# Antibody variants against a DUF1488 domain protein

A tyrosine on one of the target's strands lay at the center of this site, offering an antibody both its ring and its backbone. The target was a DUF1488 domain-containing protein from Betaproteobacteria, and the sequence used may be just one domain of it.

Target sequence: MQEPSGRVLQSGTHIARIAAMPEPDGTFEAQVFVRLSREPEIAETYIPVGMYPNEVDALQAAEERARRALDNHEF

The binder was an antibody Fv, made of a heavy-chain (HC) and a light-chain (LC) variable domain.

Starting design: VH: EVQLVQSGAEVKKPGSSVKVSCKASGGIFRRYGISWVRQAPGQGLEWMGAIYLFLGTINYAQKFQGRVTITADESTSTAYMELSSLRSEDTAVYYCARALLSNYAIDYWGQGTLVTVSS VL: NFMLTQPHSVSESPGKTVTISCTRSSGSIRGRFLQWYQQRPGSAPTTVIYEASKRPSGVPDRFSGSIDSSSNSASLTISGLKTEDEADYYCQSKDVRNFLFIFGGGTKLTVL

Structure prediction before any mutation:
Amino acid sequence: MQEPSGRVLQSGTHIARIAAMPEPDGTFEAQVFVRLSREPEIAETYIPVGMYPNEVDALQAAEERARRALDNHEF
Amino acid sequence: EVQLVQSGAEVKKPGSSVKVSCKASGGIFRRYGISWVRQAPGQGLEWMGAIYLFLGTINYAQKFQGRVTITADESTSTAYMELSSLRSEDTAVYYCARALLSNYAIDYWGQGTLVTVSS
Amino acid sequence: NFMLTQPHSVSESPGKTVTISCTRSSGSIRGRFLQWYQQRPGSAPTTVIYEASKRPSGVPDRFSGSIDSSSNSASLTISGLKTEDEADYYCQSKDVRNFLFIFGGGTKLTVL
Repeated sequence: MQEPSGRVLQSGTHIARIAAMPEPDGTFEAQVFVRLSREPEIAETYIPVGMYPNEVDALQAAEERARRALDNHEF
Repeated sequence: EVQLVQSGAEVKKPGSSVKVSCKASGGIFRRYGISWVRQAPGQGLEWMGAIYLFLGTINYAQKFQGRVTITADESTSTAYMELSSLRSEDTAVYYCARALLSNYAIDYWGQGTLVTVSS
Repeated sequence: NFMLTQPHSVSESPGKTVTISCTRSSGSIRGRFLQWYQQRPGSAPTTVIYEASKRPSGVPDRFSGSIDSSSNSASLTISGLKTEDEADYYCQSKDVRNFLFIFGGGTKLTVL
């Protein structure tokens, strides 16, 4: 059971969680998952963000993308 | 009950275009991706592209970039794939397939549409 | 882009167990985006494994899947082989950088 570098953001009816997944080459995959807060049986949506040279950059990019999705309902 | 029903088989001449439709029923159309995958006789599955209405994106495989156009009409729950400048090598069964947005796994496939390109 | 490499064919007797491999050429193989499809002759494919190891409703538990990170590969294992398992099997993944679907070349399973 692990809750790595990820965080949860919420705006209205939606919840976004972000994470950075390490790769063997030292890069990190920025991850954004968005779901409806009141419909847990509806599967979350993976929103592609990209690969970054370090964990801080990946988390920052994921957070920016997540906030844009929550603010603009882009998911 | 989820179904993906595709338009019927087509015979086309080289240099022409074909547009295959895929009507989805069951579920909320925009909550899923629609991928297009083809299979030439005796060959494997070849991904062509996908439309993701919920994300507002369309992705094409590089091989088909410039020749394939994928669209959808949300009001009729129908996706379309148009392939232009047809060649004999484009003879294949064309499938539409519904993808989950959580893992991009395909959960339902259409019945397939045979497109034959011959002179 | 990465490739997913599968053996061209495998065969085994009814009642036995077969394993079909799927090796990713570059970048880490990801279980969340790893699926297996079965295609019987003349039919559209159907999903037998999703997220590397999960079975859709209706797929027998003799179908199983796994990931081996050290070899950067996935495996589809079918135990208690039946003649109806004779089919083509494809692995599939996503490239998260460019978001492309990648299929393996397919494996023809013959049940002798």

All structures and all effects of sequence changes were computed predictions, not measurements. Binder residues are marked HC or LC, and numbering runs sequentially along each chain, without an antibody numbering scheme.

In the starting model, that tyrosine, target Y46, formed backbone hydrogen bonds with HC L101 and HC Y104 and lay against LC F33. On one side, HC F54 and HC L55 covered target T45, I47 and F75. On the other, CDR-L1 faced the acidic target residues E23 and E29. Each mutant was made from the best design so far, called the working design, and compared with it.

1. In the computational screen, LC S28H together with LC R30Y was predicted to weaken binding. In CDR-L1, the serine had hydrogen-bonded to target E23, and the arginine had formed salt bridges with target E23 and E29. With rings at both positions, the antibody could not be placed reliably on the target. Removing a positive charge opposite the glutamates was a plausible cause, although the swaps were not tested separately. Neither was kept.

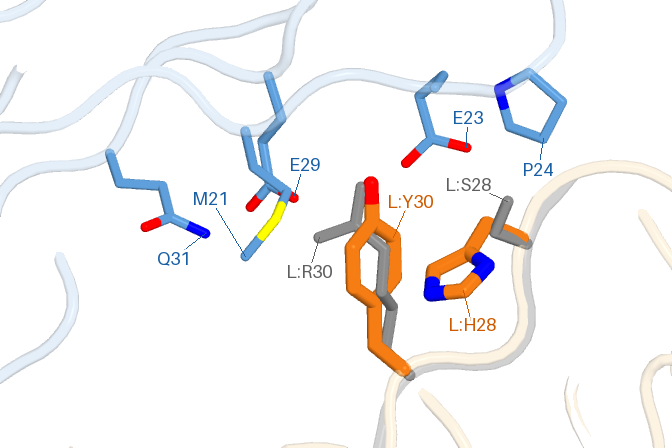
LC S28H and LC R30Y, overlaid on the earlier pose near target E23, P24 and E29, with old side chains in gray, new ones in orange and target residues in blue. These views use one predicted model apiece and draw its polar contacts as dashes; some don't hold up in repeat predictions, and the text doesn't count them.

2. The predicted outcome of LC F33N was a less stable complex. This CDR-L1 phenylalanine had rested against target Y46, and the asparagine mutant had no dependable binding pose. A short, polar amide was probably a poor substitute for a broad nonpolar surface beside the tyrosine. The starting sequence remained the working design.

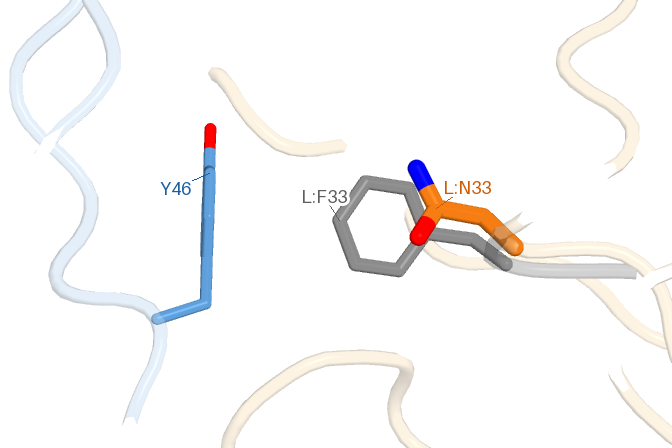
LC F33N beside target Y46, with the mutant overlaid on the earlier pose.

3. When LC R30K was assessed, the mutant was predicted to outperform the working design. Lysine preserved the salt bridges that arginine had made with target E23 and E29. Elsewhere, HC R31 came into contact with target L36, and LC R97 with target G50. The more compact charged group may have fitted the acidic pair better and let the antibody settle differently, though the unchanged local contacts did not explain the gain. LC K30 was carried forward.

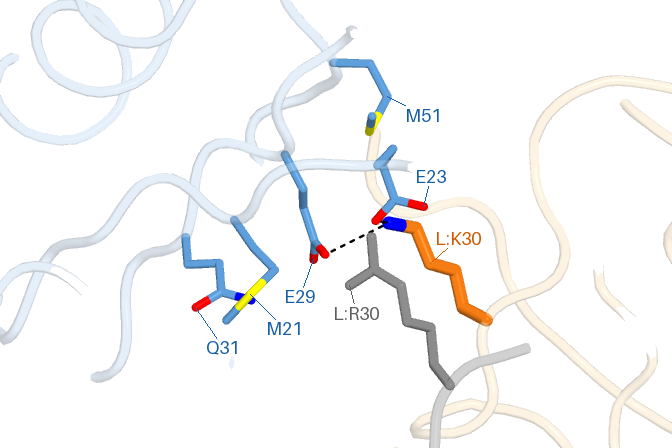
LC R30K with target E23 and E29 and the nearby M21, Q31 and M51.

4. In the screen, HC R31M was predicted to weaken binding greatly. The CDR-H1 arginine had leaned on target L36, and with methionine there the complex lost its well-defined arrangement. Methionine would ordinarily suit a leucine neighbor, so the arginine probably supplied more than packing, perhaps an attraction to nearby acidic target residues. HC R31 stayed.

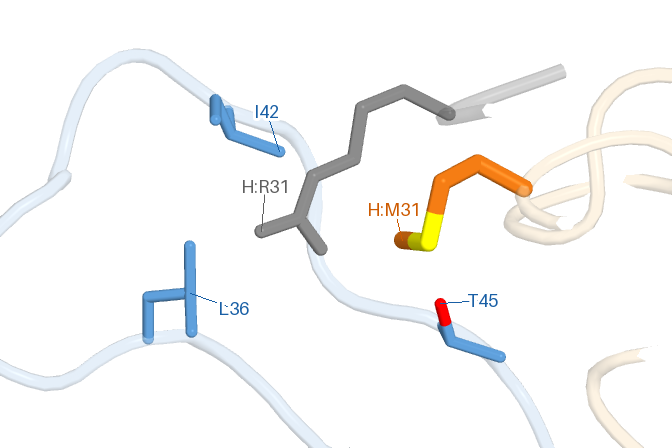
HC R31M near target L36, I42 and T45.

5. The computed outcome of LC V96L was a much less stable complex. This CDR-L3 valine had touched target E29 and M51 while its backbone hydrogen-bonded to the backbone of target V49. No trustworthy pose emerged for the leucine mutant. Both side chains are nonpolar, which pointed to shape: valine branches right beside the backbone, and leucine's more distant branch may have fitted poorly. The swap was dropped.

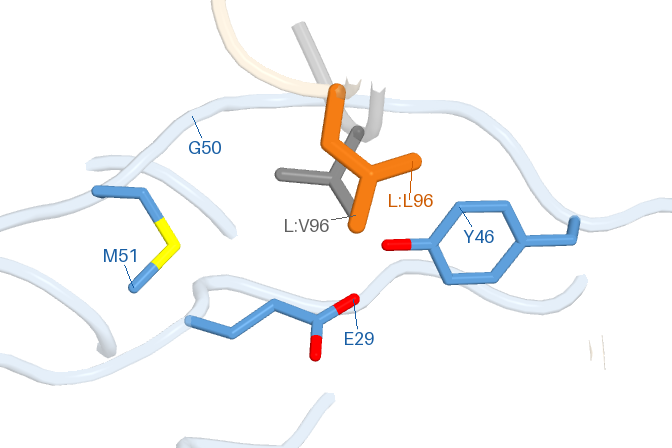
LC V96L among target E29, Y46, G50 and M51.

6. Assessed together, HC F54K and LC K94L gave a binder predicted to outperform the working design by a wide margin. In CDR-H2, the phenylalanine had lain against target H14, T45 and F75. The new lysine gave up H14, stayed against T45 and F75, reached E74 and hydrogen-bonded to T45. In CDR-L3, LC K94 had only grazed target Y46 and P48, and leucine grazed Y46 alone.

Some packing disappeared elsewhere: HC R31 with target L36, HC L55 with target F75, and LC V96 with target M51. The gain could have come from a polar partner for target T45, from removing a charge near target Y46, or from both. Both swaps entered the working design.

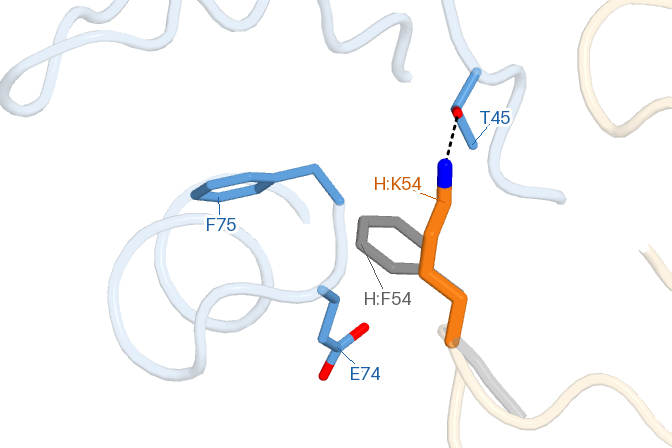
HC F54K near target T45, E74 and F75, with the previous binder overlaid on the new pose.

7. In the screen, HC K54S with HC L55I was predicted to strengthen binding. Serine retained only the contact with target F75, giving up the lysine's hold on T45 and E74. Isoleucine kept the leucine's contact with target I47, added one with E74, and formed a hydrogen bond through its backbone to target R65. A small residue followed by a beta-branched one may have seated CDR-H2 better, but neither swap could be credited alone. Both were carried forward.

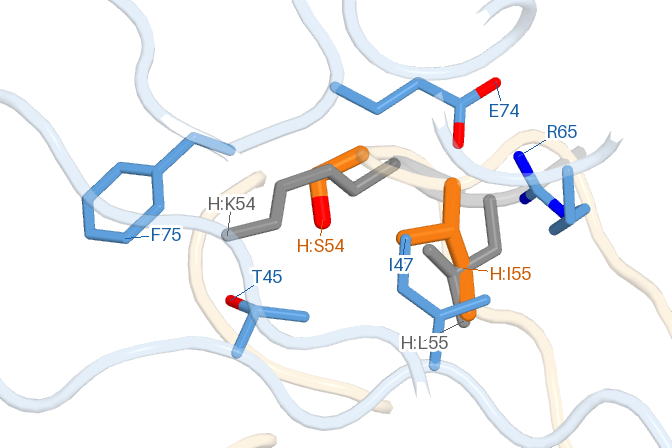
HC K54S and HC L55I with target T45, I47, R65, E74 and F75.

8. The predicted outcome of LC L94T was a strongly destabilized complex. The leucine had made only glancing contact with target Y46 and P48, yet the threonine mutant could not be positioned with any certainty. Such light contacts did not account for so large a loss. A longer side chain may have been needed to support the neighboring binder loops. LC L94 was retained.

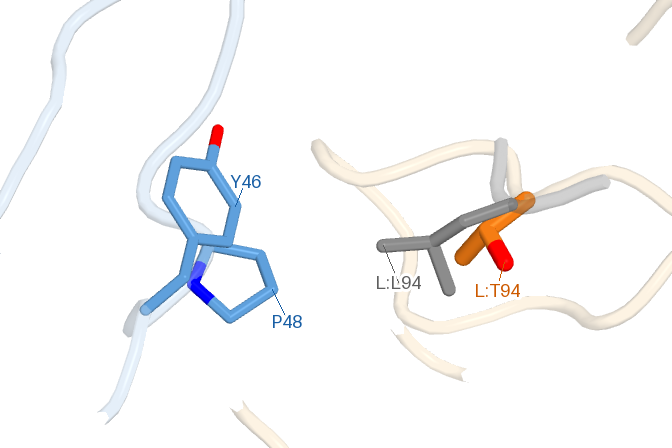
LC L94T near target Y46 and P48, superimposed on the earlier pose.

9. On assessment, LC L94H was predicted to fall far below the working design. The leucine's faint contact with target Y46 and P48 again gave way to an uncertain pose. Histidine is larger than threonine, so bulk alone did not seem sufficient. Leucine and the original lysine had both allowed a defined complex, suggesting that this position suited a fairly long aliphatic chain. The working design was unchanged.

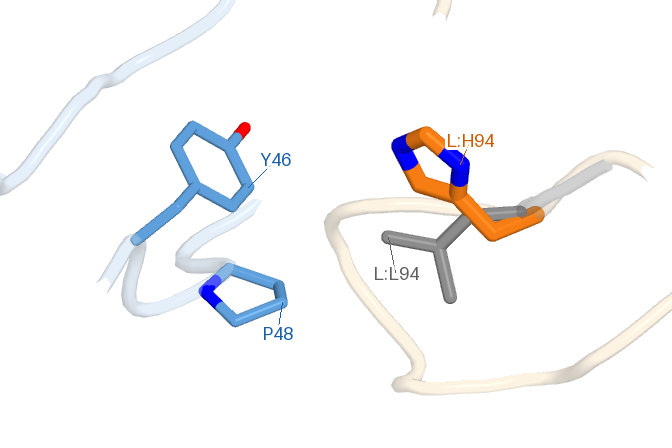
LC L94H near target Y46 and P48, superimposed on the earlier pose.

10. In the screen, LC F33M was predicted to leave binding about the same. Methionine lay against target Y46 as phenylalanine had. Set beside the asparagine mutant, this suggested that the position needed a sizable nonpolar side chain, which did not have to be aromatic. With no clear gain, the working design kept LC F33.

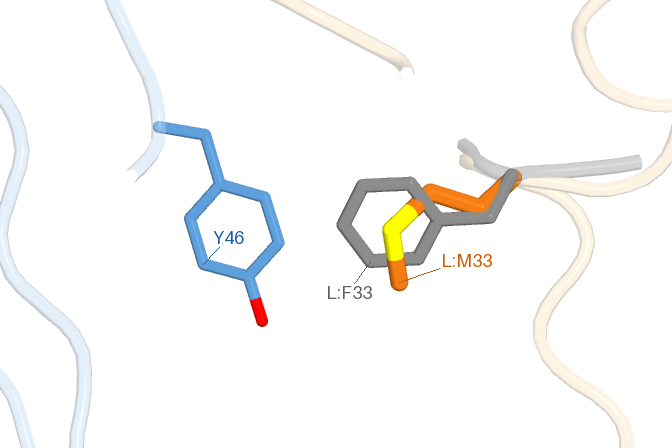
LC F33M beside target Y46.

11. The modelled outcome of HC S54Y was a less stable complex. Tyrosine touched target F75 just as serine had, but the neighboring HC I55 lost its contact with target E74. The ring thus gained no new partner and may have pushed the rest of CDR-H2 out of place. Serine stayed.

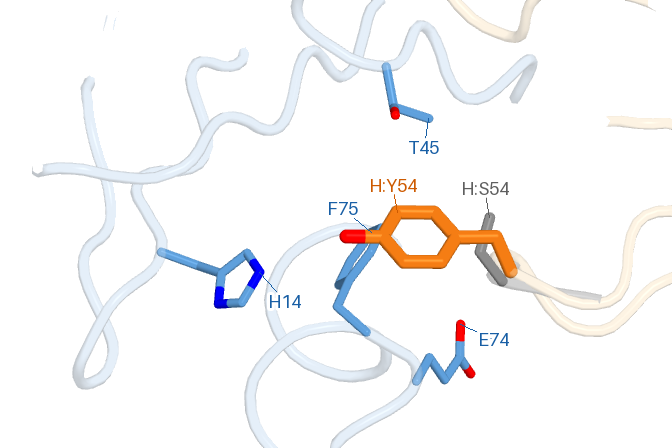
HC S54Y among target H14, T45, E74 and F75.

12. Assessed as a pair, HC R30I and HC S102N were predicted to underperform the working design. The CDR-H1 arginine had hydrogen-bonded to the backbone of target F75, whereas isoleucine found no lasting partner. In CDR-H3, serine had skimmed target A43, E44 and Y46, and asparagine settled against A43. HC S54 picked up hydrogen bonds to the target F75 backbone, but HC I55 came away from target I47 and E74. The new contacts apparently did not repay those lost, and the share of each swap was unclear. Neither was kept.

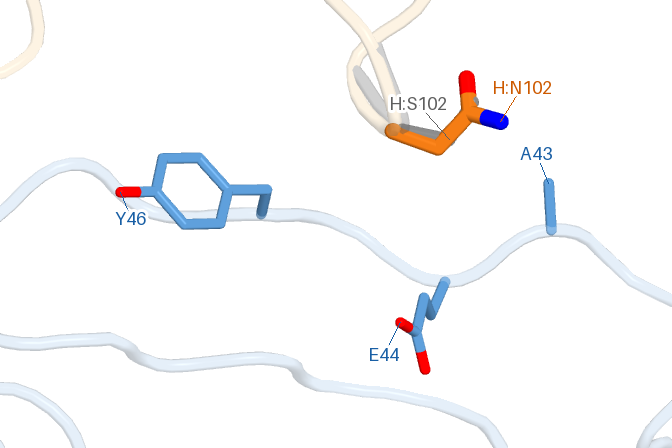
HC S102N near target A43, E44 and Y46.

13. In the screen, LC F33Y with LC V96K was predicted to weaken binding. Tyrosine maintained the phenylalanine's contact with target Y46. Lysine, like valine, lay against target E29 and Y46, and it added a salt bridge to E29 while LC K30 lost its own bridge to that residue. The lysines may have competed for the same carboxylate, although a cost from the new tyrosine hydroxyl could not be excluded. Both swaps were dropped.

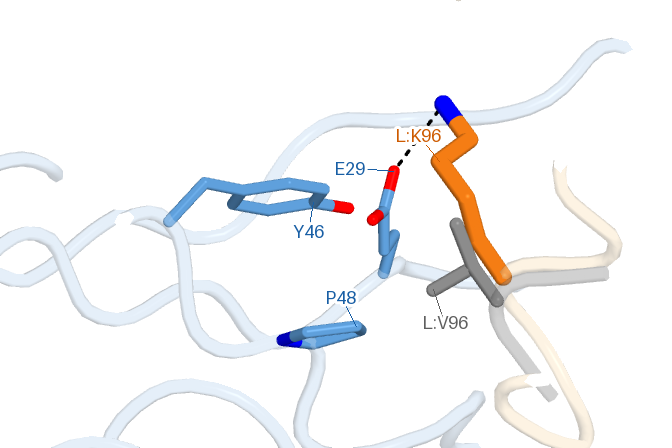
LC V96K with target E29, Y46 and P48.

14. The predicted outcome of HC Y104L was a far less stable complex. This CDR-H3 tyrosine had hydrogen-bonded to the backbone of target Y46 and nestled against Y46 and P48. Leucine scarcely reached Y46. The surrounding interface shifted as well: HC I55 lost target R65 and E74 and gained P48, HC S54 bonded to the target F75 backbone, and HC S102 met target E44. These adjustments seemed unable to replace the tyrosine's ring and hydroxyl, and HC Y104 was retained.

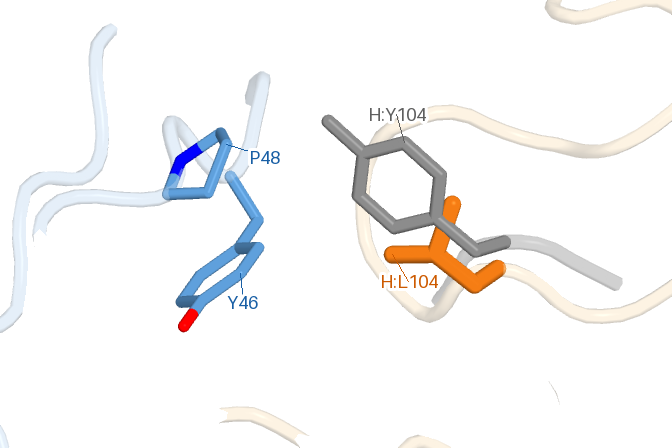
HC Y104L beside target Y46 and P48.

15. When HC Y104F was assessed, the binder was predicted to underperform the working design severely. Phenylalanine preserved the packing against target Y46 and P48, and only the hydrogen bond to the Y46 backbone disappeared. Because the swap removed just the hydroxyl, it suggested that this bond was central to the tyrosine's role, in agreement with the leucine mutant. The tyrosine stayed.

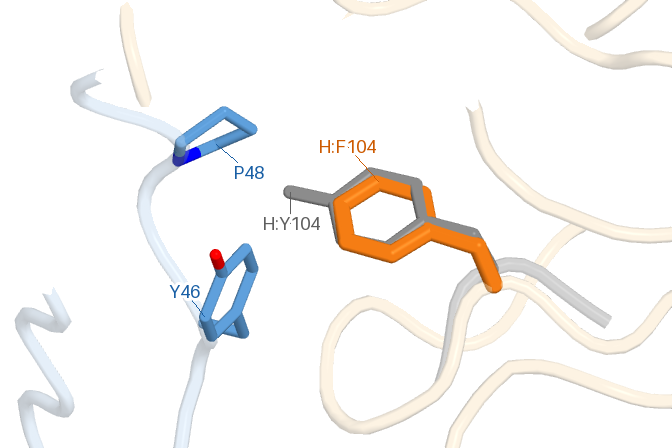
HC Y104F beside target Y46 and P48.

16. In the screen, LC L100Q was predicted to leave binding essentially unchanged. Neither leucine nor glutamine at this CDR-L3 position held a consistent contact with the target, which probably explained the tolerance. LC R32 came close to the like-charged target R17, with no evident net cost. The swap was not adopted.

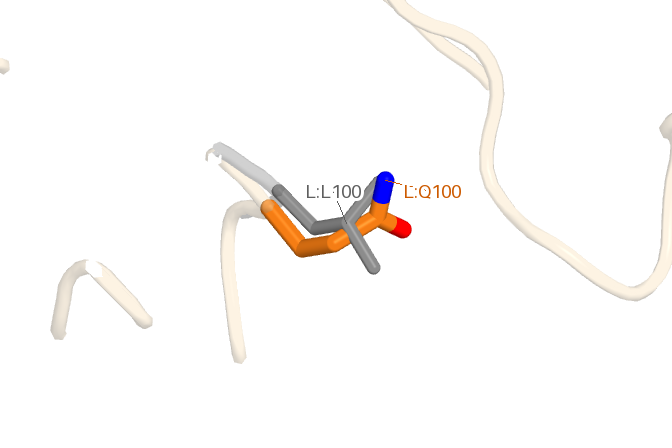
LC L100Q, with no target residue near enough to be drawn.

The best design overall was mutant 7, which differed from the start by HC F54S, HC L55I, LC R30K and LC K94L. It was predicted to bind far better than the starting design, and its interface was modelled with confidence.

Final design: VH: EVQLVQSGAEVKKPGSSVKVSCKASGGIFRRYGISWVRQAPGQGLEWMGAIYLSIGTINYAQKFQGRVTITADESTSTAYMELSSLRSEDTAVYYCARALLSNYAIDYWGQGTLVTVSS VL: NFMLTQPHSVSESPGKTVTISCTRSSGSIKGRFLQWYQQRPGSAPTTVIYEASKRPSGVPDRFSGSIDSSSNSASLTISGLKTEDEADYYCQSLDVRNFLFIFGGGTKLTVL

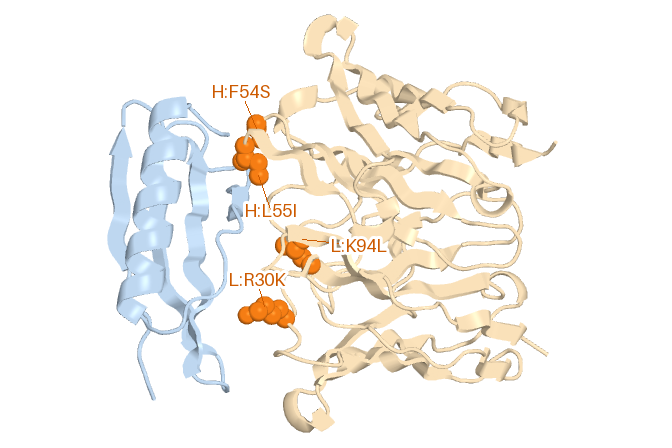
The whole final complex, with the target in pale blue, the binder in pale orange and the side chains that differ from the start as orange spheres.

The predictions favored a binder built around target Y46 and P48. HC 104 needed tyrosine, with its hydroxyl bonded to the target backbone, alongside the backbone pairing made by HC L101. Nonpolar side chains completed this center: phenylalanine or methionine at LC 33, valine at LC 96, and the untested LC F99 against target P48. Leucine was preferred to threonine or histidine at LC 94, although it hardly met the target.

On the flanks, the predictions favored a positive charge at LC 30 opposite target E23 and E29, with lysine ahead of arginine. In CDR-H2, the best combination was a small serine at HC 54 and isoleucine at HC 55, facing target I47, R65, E74 and F75. The CDR-H1 arginines also appeared worth keeping, since in the final model HC R30 bonded to the target F75 backbone and HC R31 formed a salt bridge with target E39.

The predictions argued against a small polar residue at LC 33, a bulky ring at HC 54 and, less certainly, a second lysine competing for target E29. Chemical similarity was no safeguard near the center of the site, where HC Y104F and LC V96L each brought a large predicted loss of binding.